# Reading a minibinder's interface with a response regulatory domain

The target is a bacterial response regulatory domain-containing protein: MGQSKPIRPIAIVVEDDDIQREMLALMLEERNFDVLQCEDAETATLALKMRHPSLIITDINLVGKMDGVDLAYYAQQQSSNVRIIVISGHPLPRPLPPGAKFFTKPVYPAALLGEAAQ

The starting design is an 82-residue minibinder: LLLRVVKEAEKKAEANKDNPLLSFQKNVAKHKGKRVGDSDKAGADKLRKLFEYAAEQYSSSEKQRKDTLAATDKVFKAAAAQ

The site on the target is mostly helical. It combines nonpolar Ile19, Met23, Leu26 and Met27 with acidic Asp18, Glu22, Glu29 and Glu30, and includes a loop running from Pro106 to Tyr108. The binder meets it with helix 2, helix 3 and the loop between them.

However believable they seem, all structures and binding effects here are computed predictions, not measurements. Each mutant is made from the running best, initially the starting design, and compared with it.

## The target's helical face

The binder's loop residue Arg35 only grazes target Glu29 and Gln37. What does R35K do?

Result: The predicted effect is neutral, and arginine stays. Lys35 has no steady partner, while binder His31 gains a hydrogen bond to target Glu29 and binder Lys46 leaves target Ile19. Keeping the charge at a lightly engaged position probably changes little.

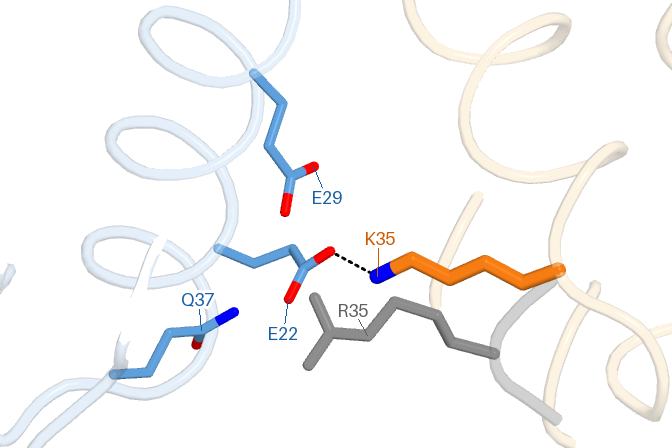
R35K is shown near target Glu22, Glu29 and Gln37, with the old side chain gray, the new one orange and target residues blue. Only one of the repeated predictions is pictured each time, with dashes for its possible hydrogen bonds; a bond that most other predictions lack is treated as absent in the text.

Binder Leu50, on helix 3, rests against target Ile19, Glu22 and Met23. How does L50K fare?

Result: The predicted effect is negative. The mutant cannot be placed reliably, so its contacts are unknown. A charge beside nonpolar side chains may cost more than attraction to target Glu22 repays.

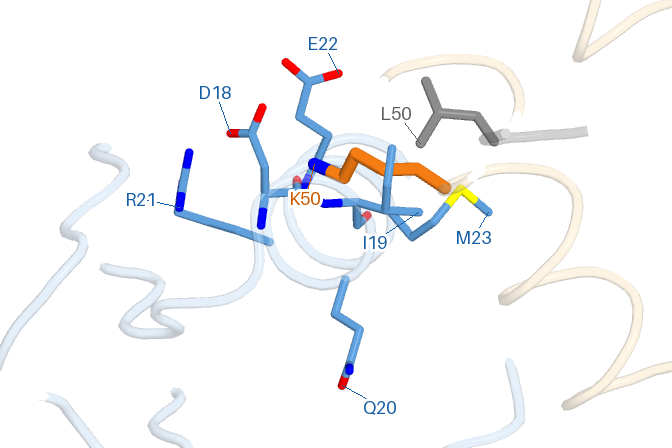
L50K is overlaid on the earlier design's pose, near target Ile19, Glu22 and Met23.

On helix 2, binder His31 brushes target Leu26, Glu29 and Glu30. What follows from H31T?

Result: A large positive effect is predicted, and this mutant becomes the running best. Thr31 settles against target Leu26 and Glu29, and binder Arg35 also reaches that leucine, though binder Lys46 loses target Ile19. The compact threonine, with both a methyl and a hydroxyl, may suit this boundary between nonpolar and acidic surface.

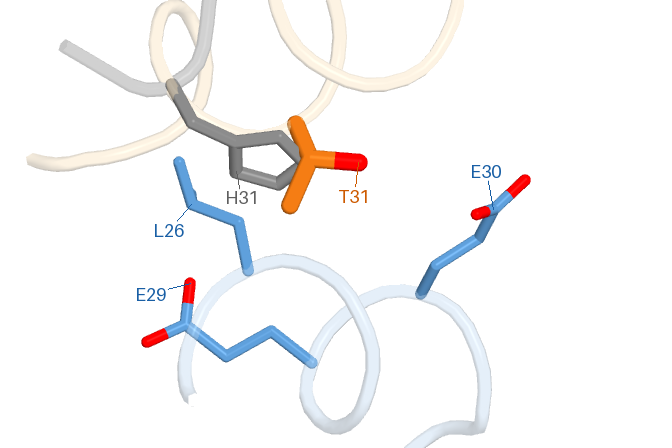
H31T is shown with target Leu26, Glu29 and Glu30.

## The target's loop

Binder Tyr58, on helix 3, lies against target Met23, Met27, Tyr108 and Pro109. What happens with Y58R?

Result: The predicted effect is strongly negative, and no dependable bound arrangement emerges. A flexible, charged side chain is probably a poor substitute for a ring on this largely nonpolar patch.

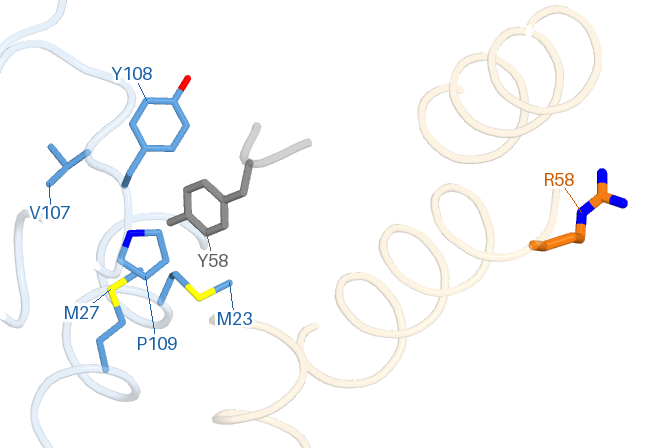
Y58R is overlaid on the earlier design's pose, near target Met23, Met27, Tyr108 and Pro109.

Next door, binder Gln57 makes only glancing contact with target Pro106 and Tyr108. Does Q57N matter?

Result: It does, with a negative predicted effect. Asn57 keeps the amide on a shorter stem and skims the same residues, so the contacts do not explain the loss.

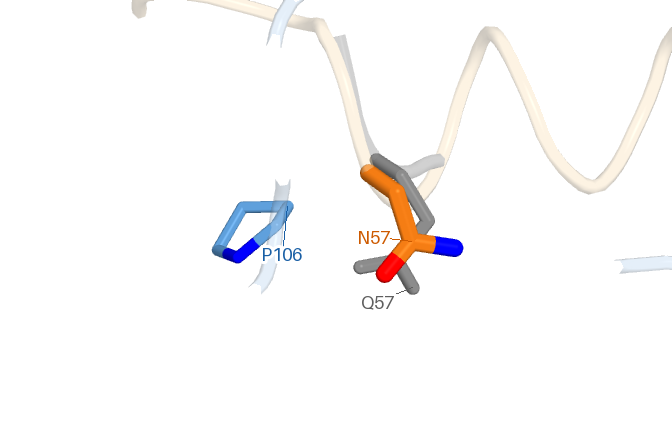
Q57N is shown beside target Pro106.

## Binder helix 2

Binder Asn27 sits against target Glu30 and hydrogen-bonds to it. What does N27Y bring?

Result: The effect is predicted to be negative. Tyr27 touches and hydrogen-bonds to target Leu26, through its backbone, and Glu30, while binder Val28 also meets that leucine. However, binder Phe24 loses target Pro109, binder Thr31 loses target Glu29, and binder Arg35 loses its salt bridge to target Glu22. The bulky ring seems to gain its contacts at its neighbours' expense.

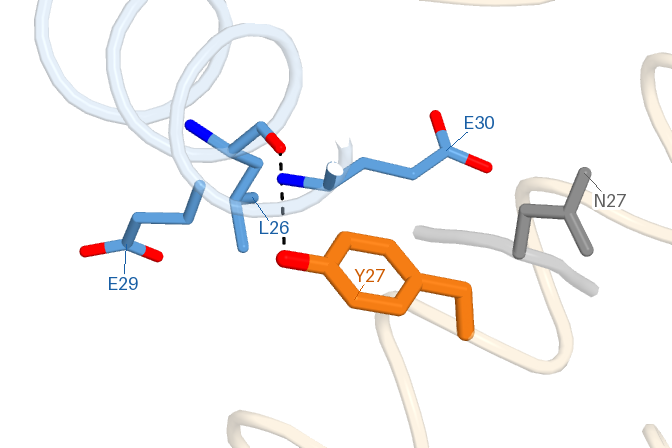
N27Y is shown with target Leu26, Glu29 and Glu30.

Binder Thr31 nestles against target Leu26 and Glu29. How does T31R compare?

Result: This substitution has a negative predicted effect. Arg31 keeps those partners and adds a salt bridge to target Glu30, but binder Asn27 loses that glutamate and binder Phe24 loses target Met27. Like histidine, arginine may be too large to fit comfortably here.

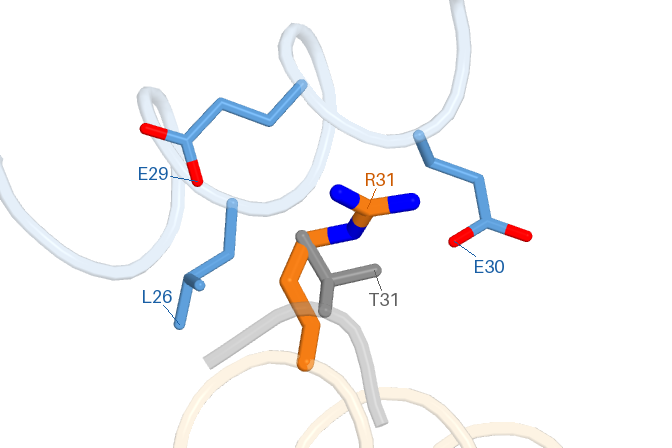
T31R is shown with target Leu26, Glu29 and Glu30.

## Binder helix 3 and the preceding loop

Binder Gln57 lies at the fringe of target Pro106 and Tyr108. What does an aromatic ring do there, in Q57F?

Result: The predicted effect is large and negative. Phe57 engages the loop no more closely, while binder Thr31 loses target Glu29 and binder Arg35 loses target Leu26. These distant changes suggest a shift in how the binder sits.

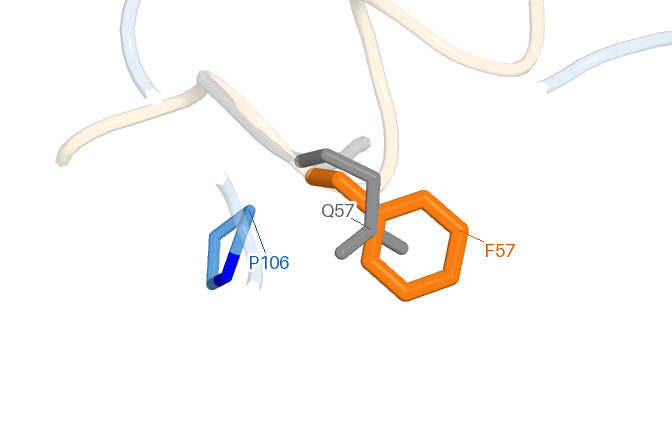
Q57F is shown beside target Pro106.

Binder Leu50 contacts target Ile19, Glu22 and Met23. What comes of L50M, which keeps the position nonpolar?

Result: A strongly negative effect is predicted. Met50 keeps those partners and, along with binder Val28, reaches target Leu26, while binder Lys46 gains a salt bridge to target Glu22. These gains do not explain the outcome. Since lysine also fares poorly, leucine's shorter, branched shape may be what matters.

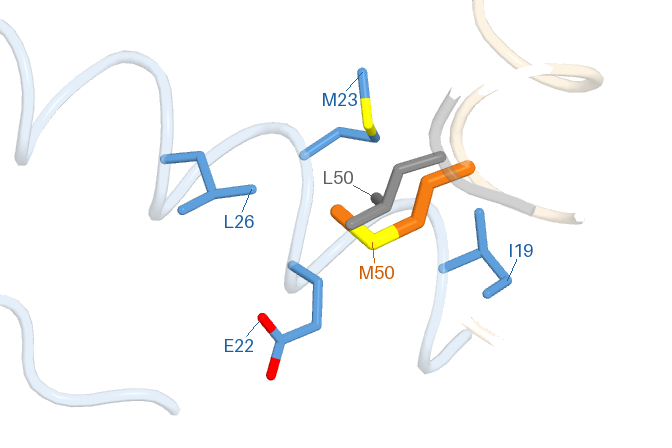
L50M is shown with target Ile19, Glu22, Met23 and Leu26.

In the running best, binder Arg35 forms salt bridges with target Glu22 and Glu29 and leans on Leu26. How does R35Q fare?

Result: Its predicted effect is negative. Gln35 offers only a hydrogen bond to target Glu29. Positive charge probably counts here, consistent with lysine being tolerated in the starting design.

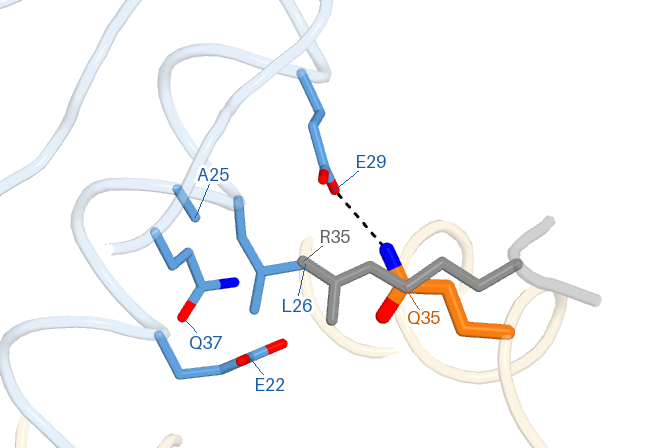
R35Q is shown near target Glu22, Leu26 and Glu29.

## Around target Ile19, Met23 and the loop

Binder Tyr53 covers target Ile19, Gln20 and Met23. What is the effect of Y53S?

Result: The prediction is strongly negative, and the mutant's position on the target is uncertain. Serine retains a hydroxyl but is presumably too small to cover this surface.

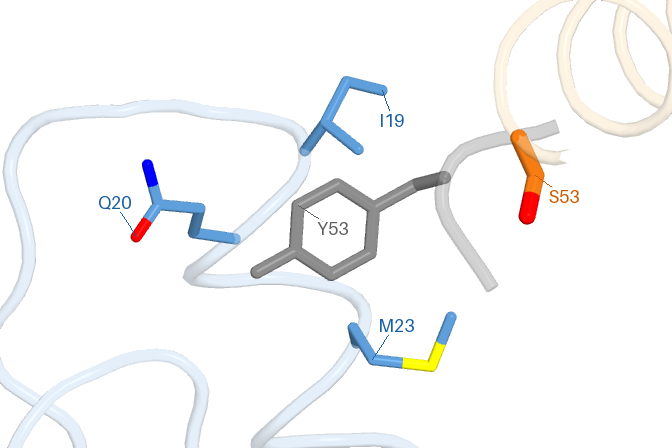
Y53S is overlaid on the earlier design's pose, near target Ile19, Gln20 and Met23.

Binder Ala54 lightly touches target Met23. What does A54I change?

Result: The predicted effect is positive, and Ile54 joins Thr31 in the running best. It presses against target Met23, probably filling nonpolar space that alanine leaves open. Binder Tyr58 trades target Met27 for Pro106 and hydrogen-bonds to the backbone of target Val107. Binder Thr31 gains contact with target Glu30 as binder Asn27 lets it go.

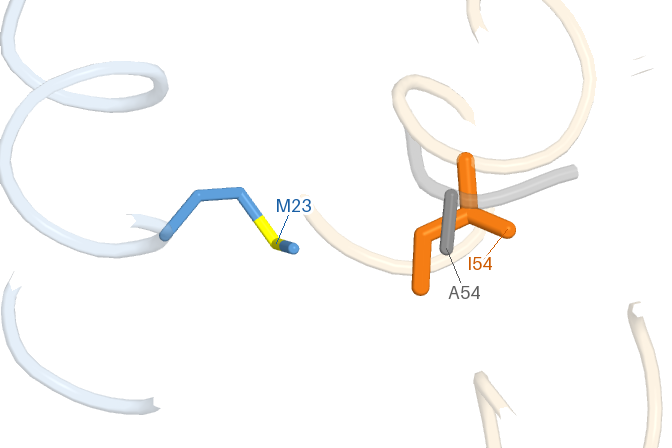
A54I is shown beside target Met23.

Binder Tyr53 still spans target Ile19, Gln20 and Met23. How does Y53L compare?

Result: Here the predicted effect is strongly negative. Leu53 meets the same residues, so the list of partners alone cannot explain it. A broad, flat ring may cover them more fully.

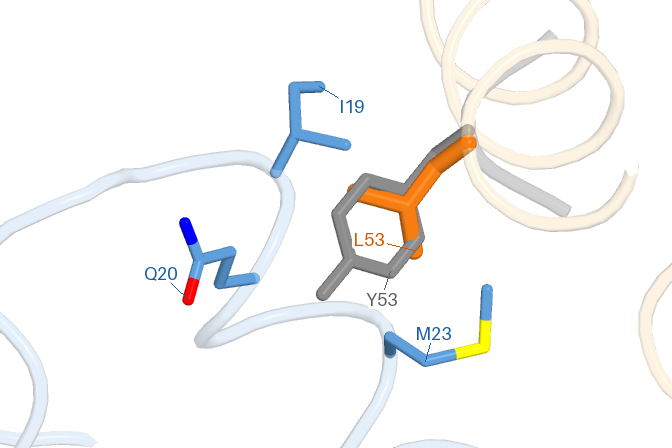
Y53L is shown with target Ile19, Gln20 and Met23.

What about Y53V, which offers valine to the same target residues in place of the binder's tyrosine?

Result: A large negative effect is again predicted, with no trustworthy placement. Valine is small and less suited to helices, but the missing ring is the likeliest cause shared with the serine and leucine mutants.

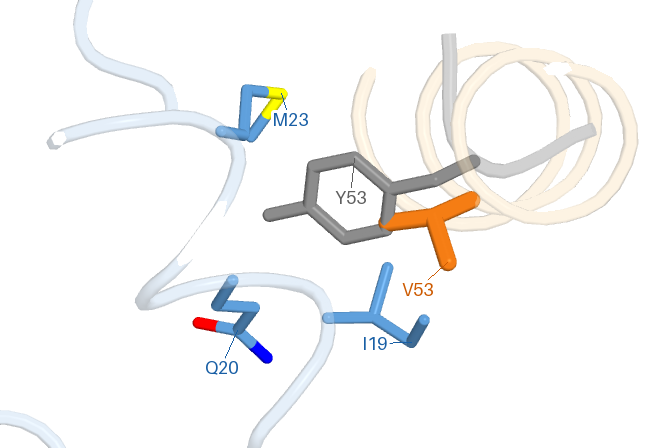
Y53V is overlaid on the earlier design's pose, near target Ile19, Gln20 and Met23.

Binder Tyr58 now lies along target Pro106, Val107 and Tyr108, hydrogen-bonding to the valine's backbone. What does Y58F do?

Result: The predicted effect is negative. Phe58 keeps the packing but lacks the hydrogen bond, suggesting that tyrosine's hydroxyl contributes alongside its ring.

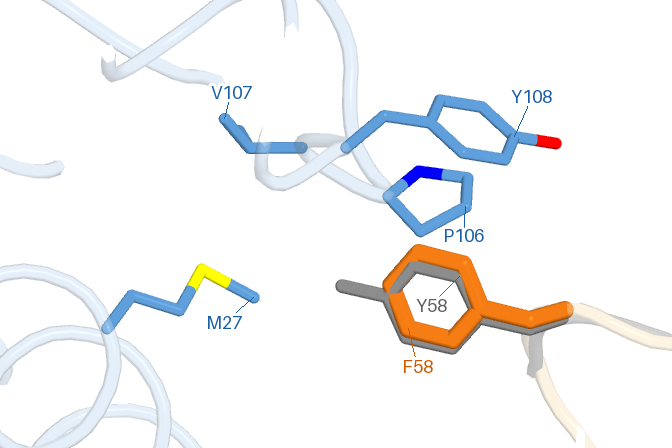
Y58F is shown with target Met27, Pro106, Val107 and Tyr108.

Binder Lys49 rests on target Ile19. What happens with K49T?

Result: The predicted effect is neutral, so lysine stays. Thr49 still touches target Ile19, although binder Lys32 loses target Leu26. This position appears to need neither lysine's charge nor its length.

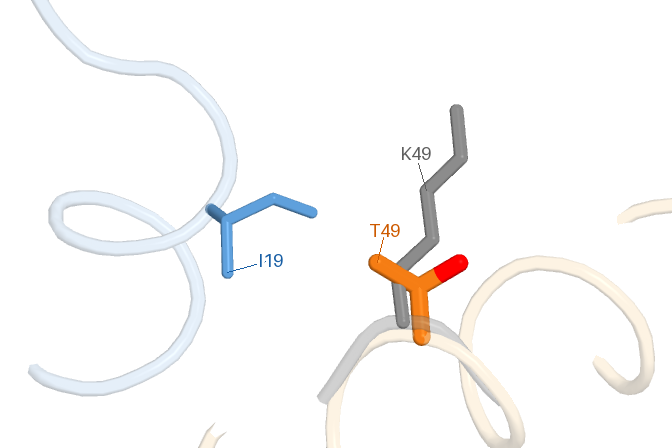
K49T is shown beside target Ile19.

## The whole interface

The overall best carries H31T and A54I, with a large positive predicted effect relative to the start: LLLRVVKEAEKKAEANKDNPLLSFQKNVAKTKGKRVGDSDKAGADKLRKLFEYIAEQYSSSEKQRKDTLAATDKVFKAAAAQ

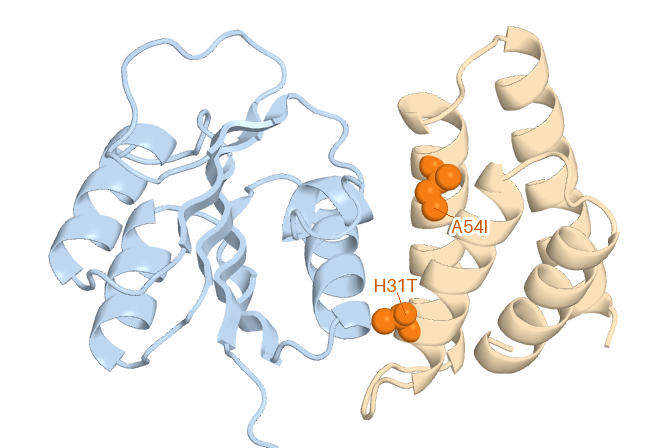
The final complex shows the target in pale blue and the binder in pale orange, with the H31T and A54I side chains as orange spheres.

The predictions favor close nonpolar packing around target Met23, supplied by binder Leu50, Tyr53 and Ile54, together with the untested Phe24 and Val28. Shape appears to matter: leucine is preferred to methionine at binder position 50, and tyrosine to smaller side chains at 53. Against the target's loop, they favor binder Tyr58 with its hydroxyl, and Gln57 despite its slight contact.

Toward the target's acidic residues, the predictions favor a compact threonine at binder position 31 and a positive charge at 35. Binder Lys32 and Lys46, also untested, add salt bridges to target Glu22 and Asp18, respectively. The predictions disfavor positive charge at binder positions 50 and 58 and bulky replacements at 27, 31 and 57, even where these make new contacts.